Designing a helical minibinder against 3-demethylubiquinone-9 3-methyltransferase

This site on 3-demethylubiquinone-9 3-methyltransferase poses the problem of covering an uneven, largely oily surface, where methionines and a phenylalanine on beta strands lie beside a loop carrying two more phenylalanines.

Target sequence: MQQVQPYLFFDGRCEEAAEFYRSALGAEITSLLRFKDAPPPKGDTPPSAEGCGAMTAPPDKVMHMSMRIGSTELMASDGQCVGQPNFQGFSLSIQASDAEEAERLFGALADGGQVQMPLGPTFFASRFGMVADRFGVSWMVLTQP

Starting binder: LSERSRQRLLNIGISMYYSIVRFAEKLKAAGMSDAEADAIRDRLLAEAKRIFDRLRREAEEAEAQ

In silico complex, binder last:
């Protein structure tokens, strides 16, 4: 085993999320492939039987994306593109360099999101807070004393 | 402190803090006044700080040959 990487399903909002994380966290998009960029099936026959009551992925949605945030690479996609993202039972932890960075990152993540625990001093860190961003991804932002 | 010890202490701190804050929120949801629940939270956080400070000192002493 060489590494474990997060994979996030944004269910139609992946490109919006990529731009948000670029702006908020300085994320670098290392690859992005849309469904329209995938090769067509052999023979170029439309899947007419499959389209009877079935949904097809919108061509502009993201089939595969990778981004780097700090030293961590994350993968993401729009999955089935059938609703809203659903992120439960985890949080992504950011160790910020200092209190000023922690406040900046936390504030950016909170824009359009929901503060879970306000950023502030705690007994174990000079700053700690938790926030769910506008996509419902939970983040911990902290600095060491 | 070694990076491993630093990560252990951080995880302990996060775990205690998260549990205490969520416990106080559950007390409010069950009908306790904000003032009473916050007082319980703050008392538990003070105890958590004492425990955390002791654990940090023990780790520092263990690594100071």
């Amino acid at each position: 085993m060489q590494q474990v990487q997060p994979y996030l399903f944004f269910d139609g909002r992946c490109e919006e999320a990529a731009e948000f994380y670029r702006s908020a966290l300085g994320a670098e998009i290392t690859s992005l492939l849309r469904f329209k960029d995938a090769p067509p099936p052999k023979g170029d026959t439309p899947p007419s039987a499959e389209g009877c009551g079935a949904m097809t992925a919108p061509p502009d949605k993201v089939m595969h994306m990778s981004m780097r945030i700090g030293s961590t690479e994350l993968m993401a996609s729009d999955g089935q593109c059938v609703g809203q993202p659903n992120f439960q039972g985890f949080s992504l932890s950011i160790q910020a360099s200092d209190a000023e960075e922690a406040e900046r990152l936390f504030g950016a993540l909170a824009d359009g999101g929901q503060v879970q625990m306000p950023l502030g001093p705690t007994f174990f860190a000079s700053r700690f807070g938790m926030v769910a961003d506008r996509f419902g991804v939970s983040w911990m932002v902290l600095t060491q004393p | 402190l070694s990076e491993r010890s630093r990560q252990r202490l951080l995880n302990i701190g996060i775990s205690m803090y998260y549990s205490i804050v969520r416990f106080a929120e559950k007390l409010k949801a069950a009908g306790m006044s904000d003032a009473e629940a916050d007082a319980i939270r703050d008392r538990l956080l003070a105890e958590a700080k004492r425990i955390f400070d002791r654990l940090r000192r023990e780790a520092e002493e263990a690594e100071a040959q």

The binder had 65 residues, so every higher residue number below belongs to the target. Initially, helix 1 lay across the strands and loop using L10, I14, M16, Y17, Y18, V21 and R22, while L45, A48, K49 and F52 of helix 2 gathered around the target's loop residue F123.

All structures and effects on binding described here were calculated, with nothing measured experimentally. Each design was made from, and compared with, the best one so far, called the reference.

Design 1. G13F+Y17V altered helix 1, where G13 had grazed F123 and F124, and Y17 had rested against M117, T122, F123, F124 and F128. The predicted effect was strongly negative, and no reliable pose emerged. Crowding at 13, loss of the ring at 17, or both could have been responsible.

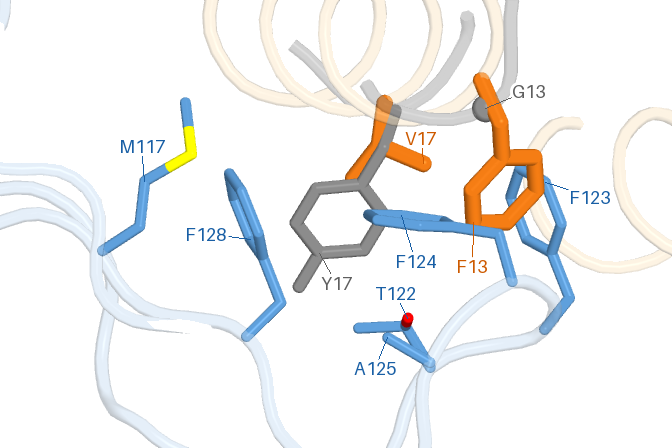
G13F+Y17V laid onto the reference pose near M117, F123, F124 and F128, with old side chains gray, new ones orange and target residues blue. In every panel, a dashed line is a polar contact in that particular model; some don't hold up in repeat predictions, and the text doesn't count them.

Design 2. K49V+F52E replaced two helix 2 residues that lay against F123, with F52 also reaching F124. This had a negative predicted effect. Both replacements still met F123, but E52 missed F124, and a carboxylate was probably a poor neighbor for these nonpolar rings.

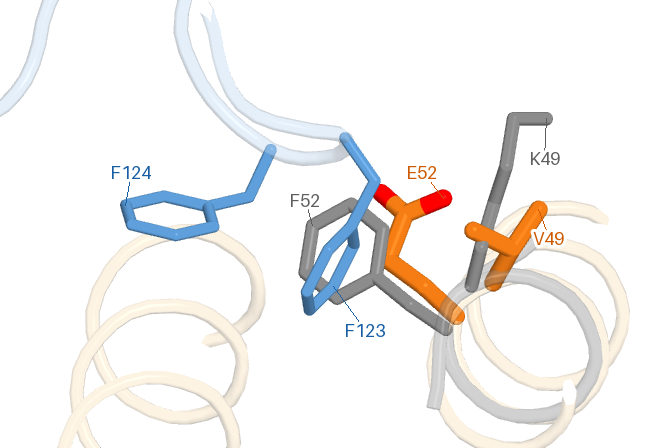
K49V+F52E beside target F123 and F124.

Design 3. F52Y+A59R added a hydroxyl to the ring touching F123 and F124 and replaced a helix 2 alanine with no lasting target contact. The predicted effect was neutral, so the reference stayed. Y52 kept both partners, R59 found none, and L45 left F123. The hydroxyl appeared to be tolerated.

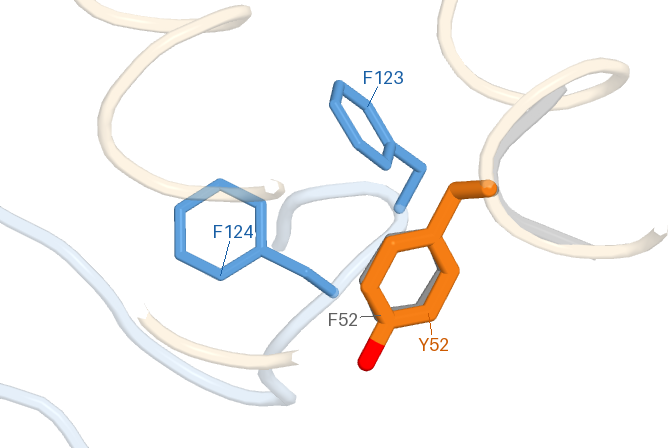
F52Y beside target F123 and F124.

Design 4. K49M+F52G removed the charge of a residue lying on F123 and the ring that met F123 and F124. The predicted effect was positive, making this the reference. The binder shifted, leaving M49 and G52 only lightly in contact. L9 gained F123, V21 gained Q116 and Y17 hydrogen bonded to T122, while L10 left L142 and Y18 loosened from M117 and M130. Less bulk may have let the helices settle differently, though neither mutation was tested alone.

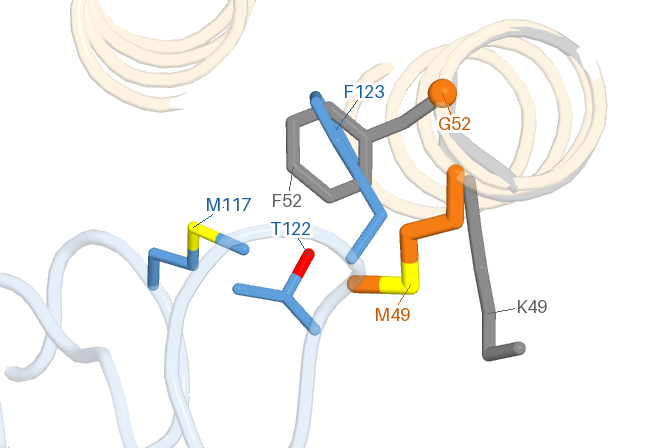
K49M+F52G near target M117, T122 and F123, with the earlier binder laid onto the variant's pose.

Design 5. V21L+A48S enlarged a helix 1 valine sitting on Q116 and M130 and added a hydroxyl to a helix 2 alanine that skimmed F123. The prediction was sharply negative. L21 added M117 and M49 settled on T122, but hydrogen bonds from Y17 to T122 and E25 to Q116 disappeared, as did R56's packing against F123. Leucine may have pushed its neighbors out of place.

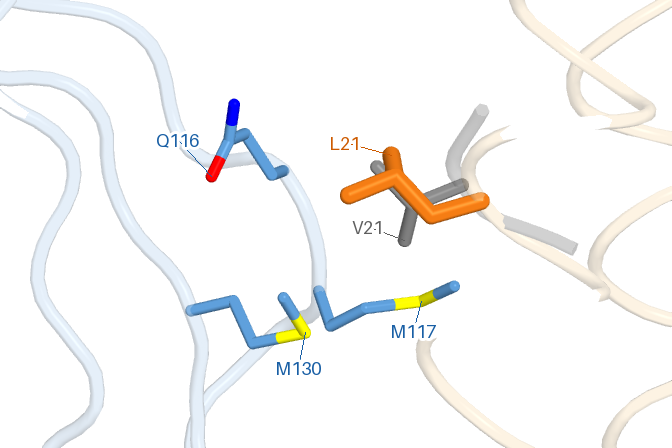
V21L beside target Q116, M117 and M130.

Design 6. M16T+Y17R changed the helix 1 methionine on F123 and the tyrosine contacting M117, T122, F124 and F128. A large negative effect was predicted, and the binder could not be placed with confidence. Burying arginine's charge among nonpolar groups was a likely cost, as was threonine's shorter reach.

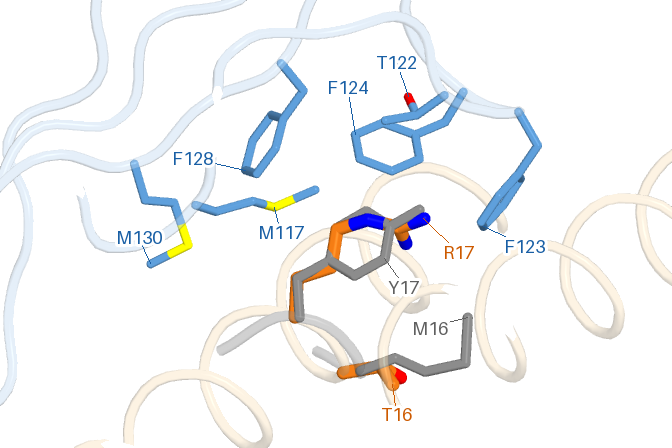
M16T+Y17R among target M117, T122, F123, F124 and F128.

Design 7. Y17R+K26R replaced the same tyrosine along with a helix 1 lysine that had no regular target partner. The predicted effect was again strongly negative, with no dependable pose. Since K26R was conservative and M16 was intact, arginine at 17 was the likeliest cause.

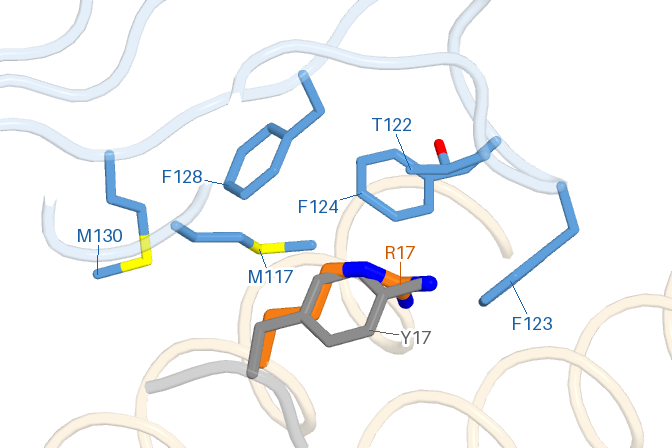
Y17R among target M117, T122, F124 and F128.

Design 8. G52V+D53V put valines at two helix 2 positions that had only brushed F123. The predicted effect came out negative. V52 pressed against F123, V53 made no stable contact, and the binder moved. Q7 gained a hydrogen bond to Q95, but the L9, Y17 and V21 contacts acquired in design 4 vanished. A side chain at 52 seemed to oppose that design's pose.

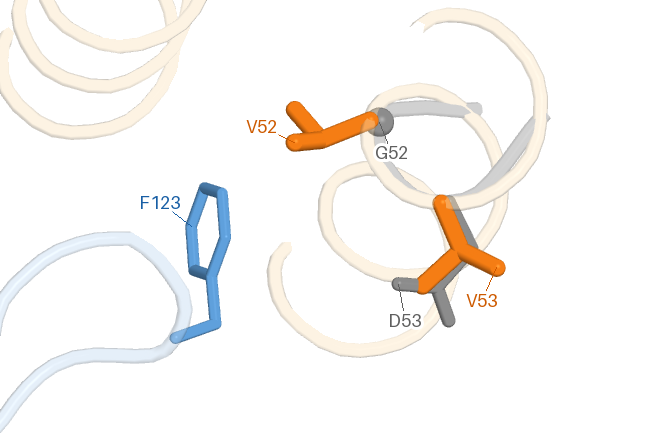
G52V+D53V near target F123, with the earlier binder laid onto the variant's pose.

Design 9. R6F+L9I acted early in helix 1, where R6 hydrogen bonded to Q144 and L9 leaned on F123. The computed effect was heavily negative. No trustworthy pose was available to explain it, although a rigid ring or a beta-branched side chain might have fitted poorly.

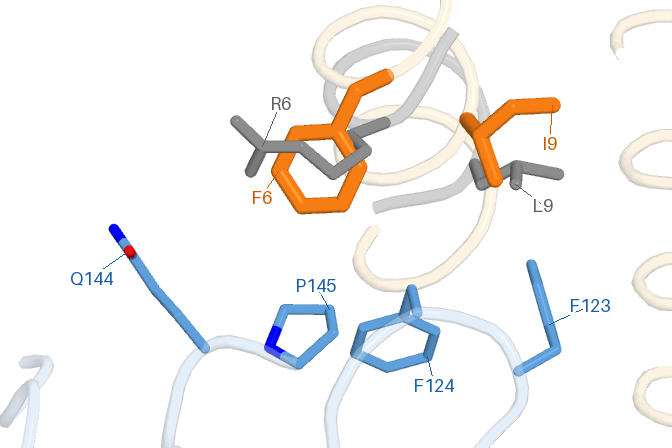
R6F+L9I near target F123, F124, Q144 and P145.

Design 10. R6M+Y17F removed the groups that hydrogen bonded to Q144 and T122, respectively. The predicted effect was positive, and both mutations were carried forward. M6 lay on F124, F17 contacted M117, T122, F123, F124 and F128, and M49 closed onto T122 and F123. Added nonpolar packing plausibly outweighed hydrogen bonds for which water could compete.

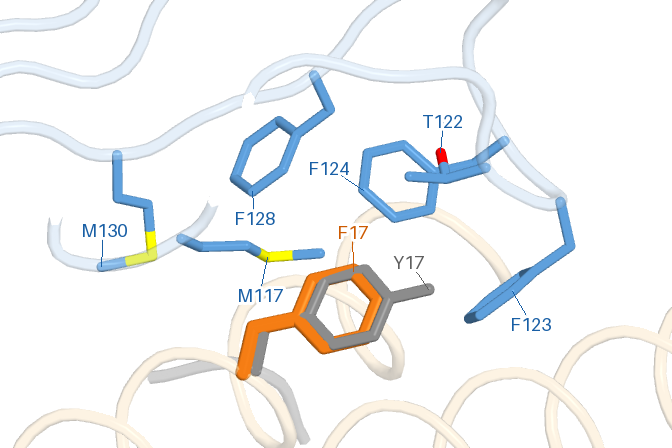
Y17F among target M117, T122, F123, F124 and F128.

Design 11. F17Y+M49K restored the starting residues at the central ring and at the methionine covering T122 and F123. The prediction turned strongly negative. Y17 kept the ring's contacts and regained its bond to T122, whereas K49 only grazed P121 and F123. That bond apparently could not offset looser packing and greater polarity beside the loop.

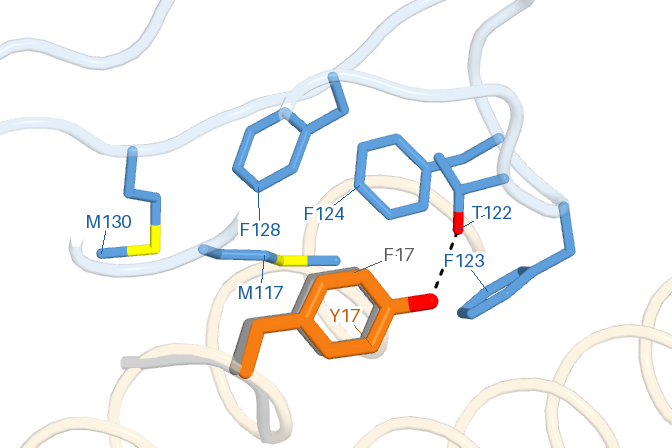
F17Y among target M117, T122, F123, F124 and F128.

Design 12. Y18G+R41Y removed a helix 1 ring that skimmed M130 and a helix 2 arginine that lay on Q116 and hydrogen bonded to the V115 and Q116 backbone. The predicted effect was large and negative. Y41 made only glancing contacts, and L45 lost M117. Losing the backbone bonds probably mattered, and glycine may also have destabilized helix 1.

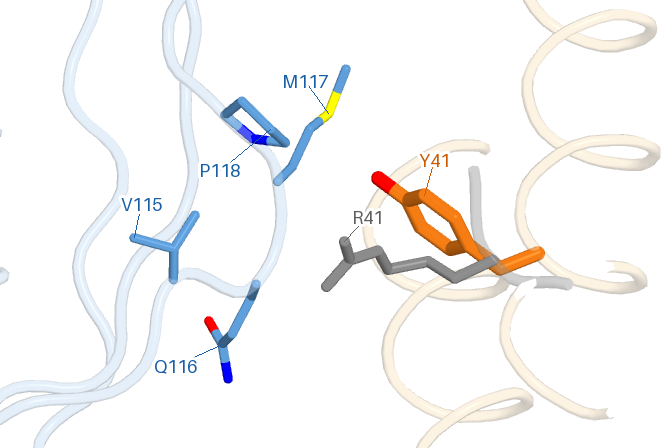
R41Y beside target V115, Q116, M117 and P118.

Design 13. Y18V+D53N changed two residues in light contact with M130 and F123, respectively. A positive effect was predicted, and this became the reference. V18 nestled against M130, N53 remained marginal, and E25 lost its bond to Q116. Compact valine may have suited the strand surface better, though removing the charge at 53 could also have helped.

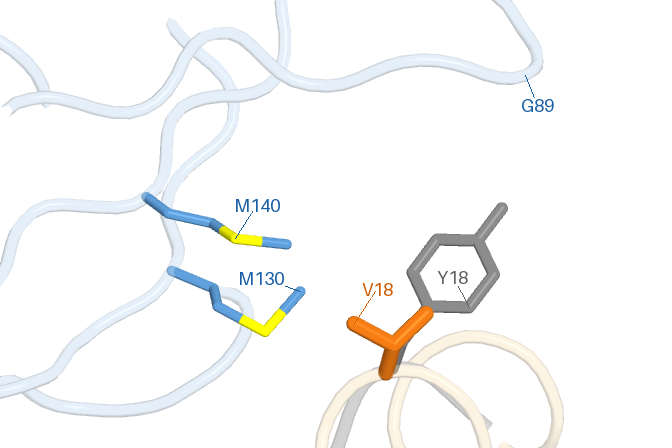
Y18V near target G89, M130 and M140.

Design 14. M6I+G13W replaced the methionine on F124 and P145 and the glycine beside F123 and F124. The predicted effect was markedly negative, leaving no credible pose. As in design 1, a large ring at 13 probably lacked room, but neither design isolated that change.

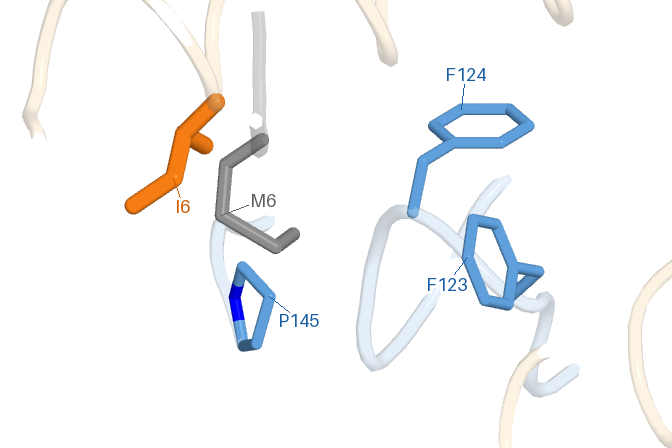
M6I beside target F123, F124 and P145.

Design 15. F17Y+N53F hydroxylated the ring spanning M117, F128 and the loop, and replaced an asparagine at the fringe of F123. The effect was predicted to be strongly negative. F53 met T122 and F123, and I20, V21 and R41 gained M117, but Y17 lost F123, and M6 and I14 lost F124. The new contacts seemingly could not replace the old ones.

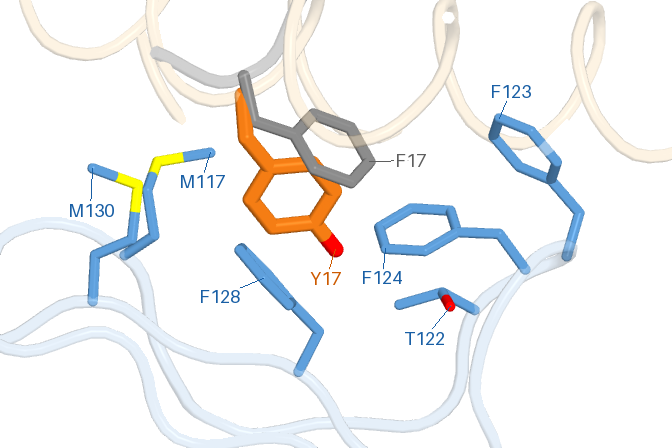
F17Y near target M117, F123, F124, F128 and M130.

Design 16. L10Q+F17Y paired that same ring mutation with a polar replacement for the helix 1 leucine on F124. The predicted effect was negative by a wide margin. Q10 reached F124 and L142, Y17 kept the ring's partners, and R56 stopped packing against F123. These modest changes explained little; the cost may have come from burying polar groups.

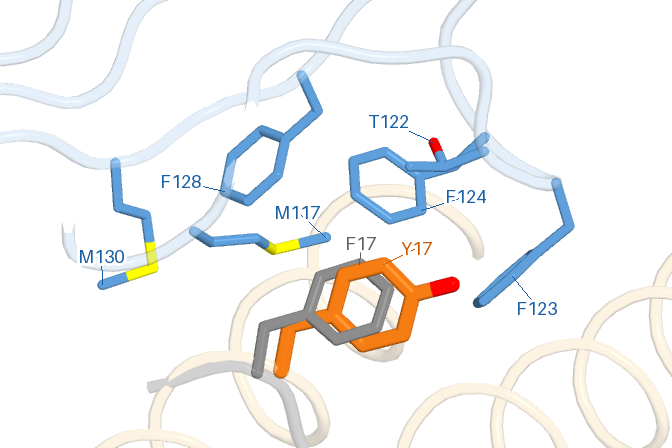
F17Y beside target M117, T122, F123, F124 and F128.

Design 17. M49K+R56K changed helix 2, where M49 covered T122 and F123, and R56 lay against F123 while hydrogen bonding to its backbone. A strongly negative prediction followed, without a reliable pose. Lysine presumably reproduced neither methionine's uncharged surface nor arginine's flat hydrogen-bonding group.

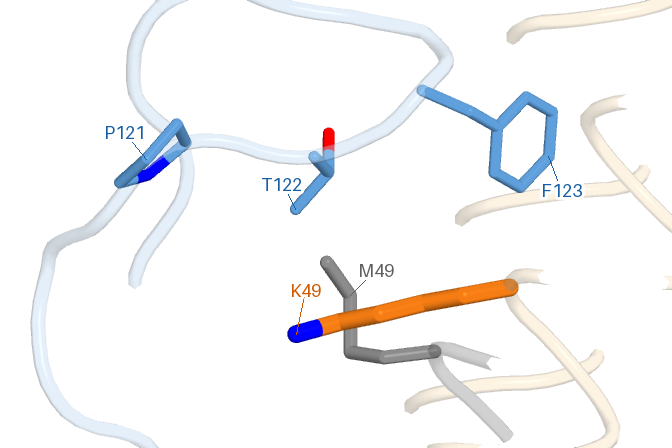
M49K beside target P121, T122 and F123.

Design 18. M6R+G52F brought back starting residues in place of the methionine on F124 and P145 and the glycine near F123. The predicted effect was steeply negative. R6 had no stable partner, while F52 met F123 and F124 in a shifted pose. As in design 8, L9 lost F123 and V21 lost Q116, again suggesting that bulk at 52 displaced the binder.

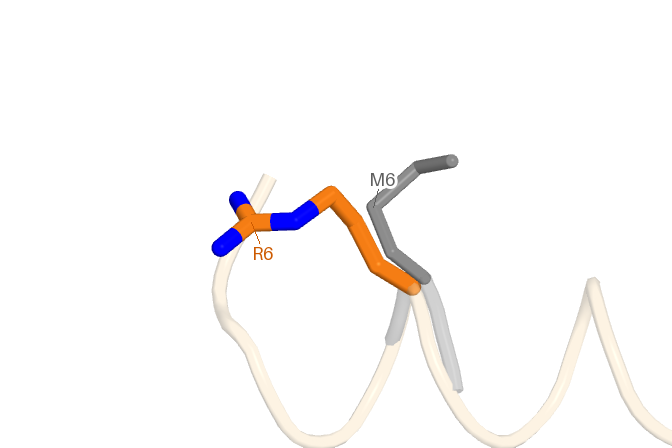
M6R, with the earlier binder laid onto the variant's pose and no target residue near enough to draw.

Design 19. M16V+V18F shortened the side chain on F123 and enlarged the one on M130. This gave a large negative predicted effect and no convincing pose. The cause remained unclear: tyrosine had previously been accommodated at 18, so lost reach at 16 may have mattered as well as added bulk.

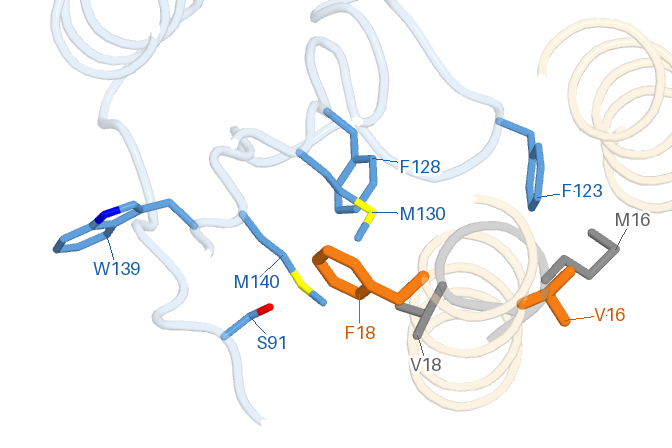
M16V+V18F laid onto the reference pose near target F123, F128, M130 and M140.

Design 13 was the best overall. It carried R6M+Y17F+Y18V+K49M+F52G+D53N, with a strongly positive predicted effect relative to the start and a confidently modelled interface.

Final binder: LSERSMQRLLNIGISMFVSIVRFAEKLKAAGMSDAEADAIRDRLLAEAMRIGNRLRREAEEAEAQ

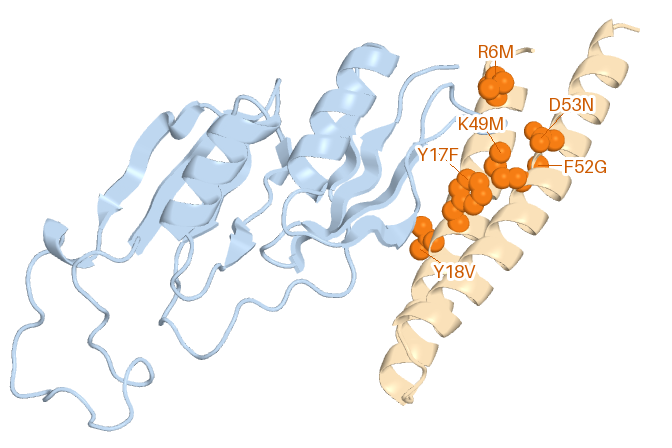
The final complex, with the target pale blue, the binder pale orange and side chains that differ from the start as orange spheres.

For this target, the predictions favored a close nonpolar fit around F123 and F124. On helix 1, phenylalanine at 17 bridged that loop and the strands, L9 and M16 met F123, and M6, L10 and I14 met F124, with I14 also reaching F128 and M140. Compact valines at 18 and 21 covered M130. On helix 2, the favored arrangement had leucine at 45 on M117, methionine at 49 against the loop, glycine at 52, and arginines at 41 and 56 hydrogen bonding to the backbone of Q116 and F123.

The predictions disfavored designs that put bulk at 13, refilled 52, brought polar or charged groups into 6, 10, 17 or 49, shortened 16, enlarged 21, or replaced either of those arginines. Because the mutations came in pairs, these preferences are inferences, best supported where the same pattern recurred with different partners.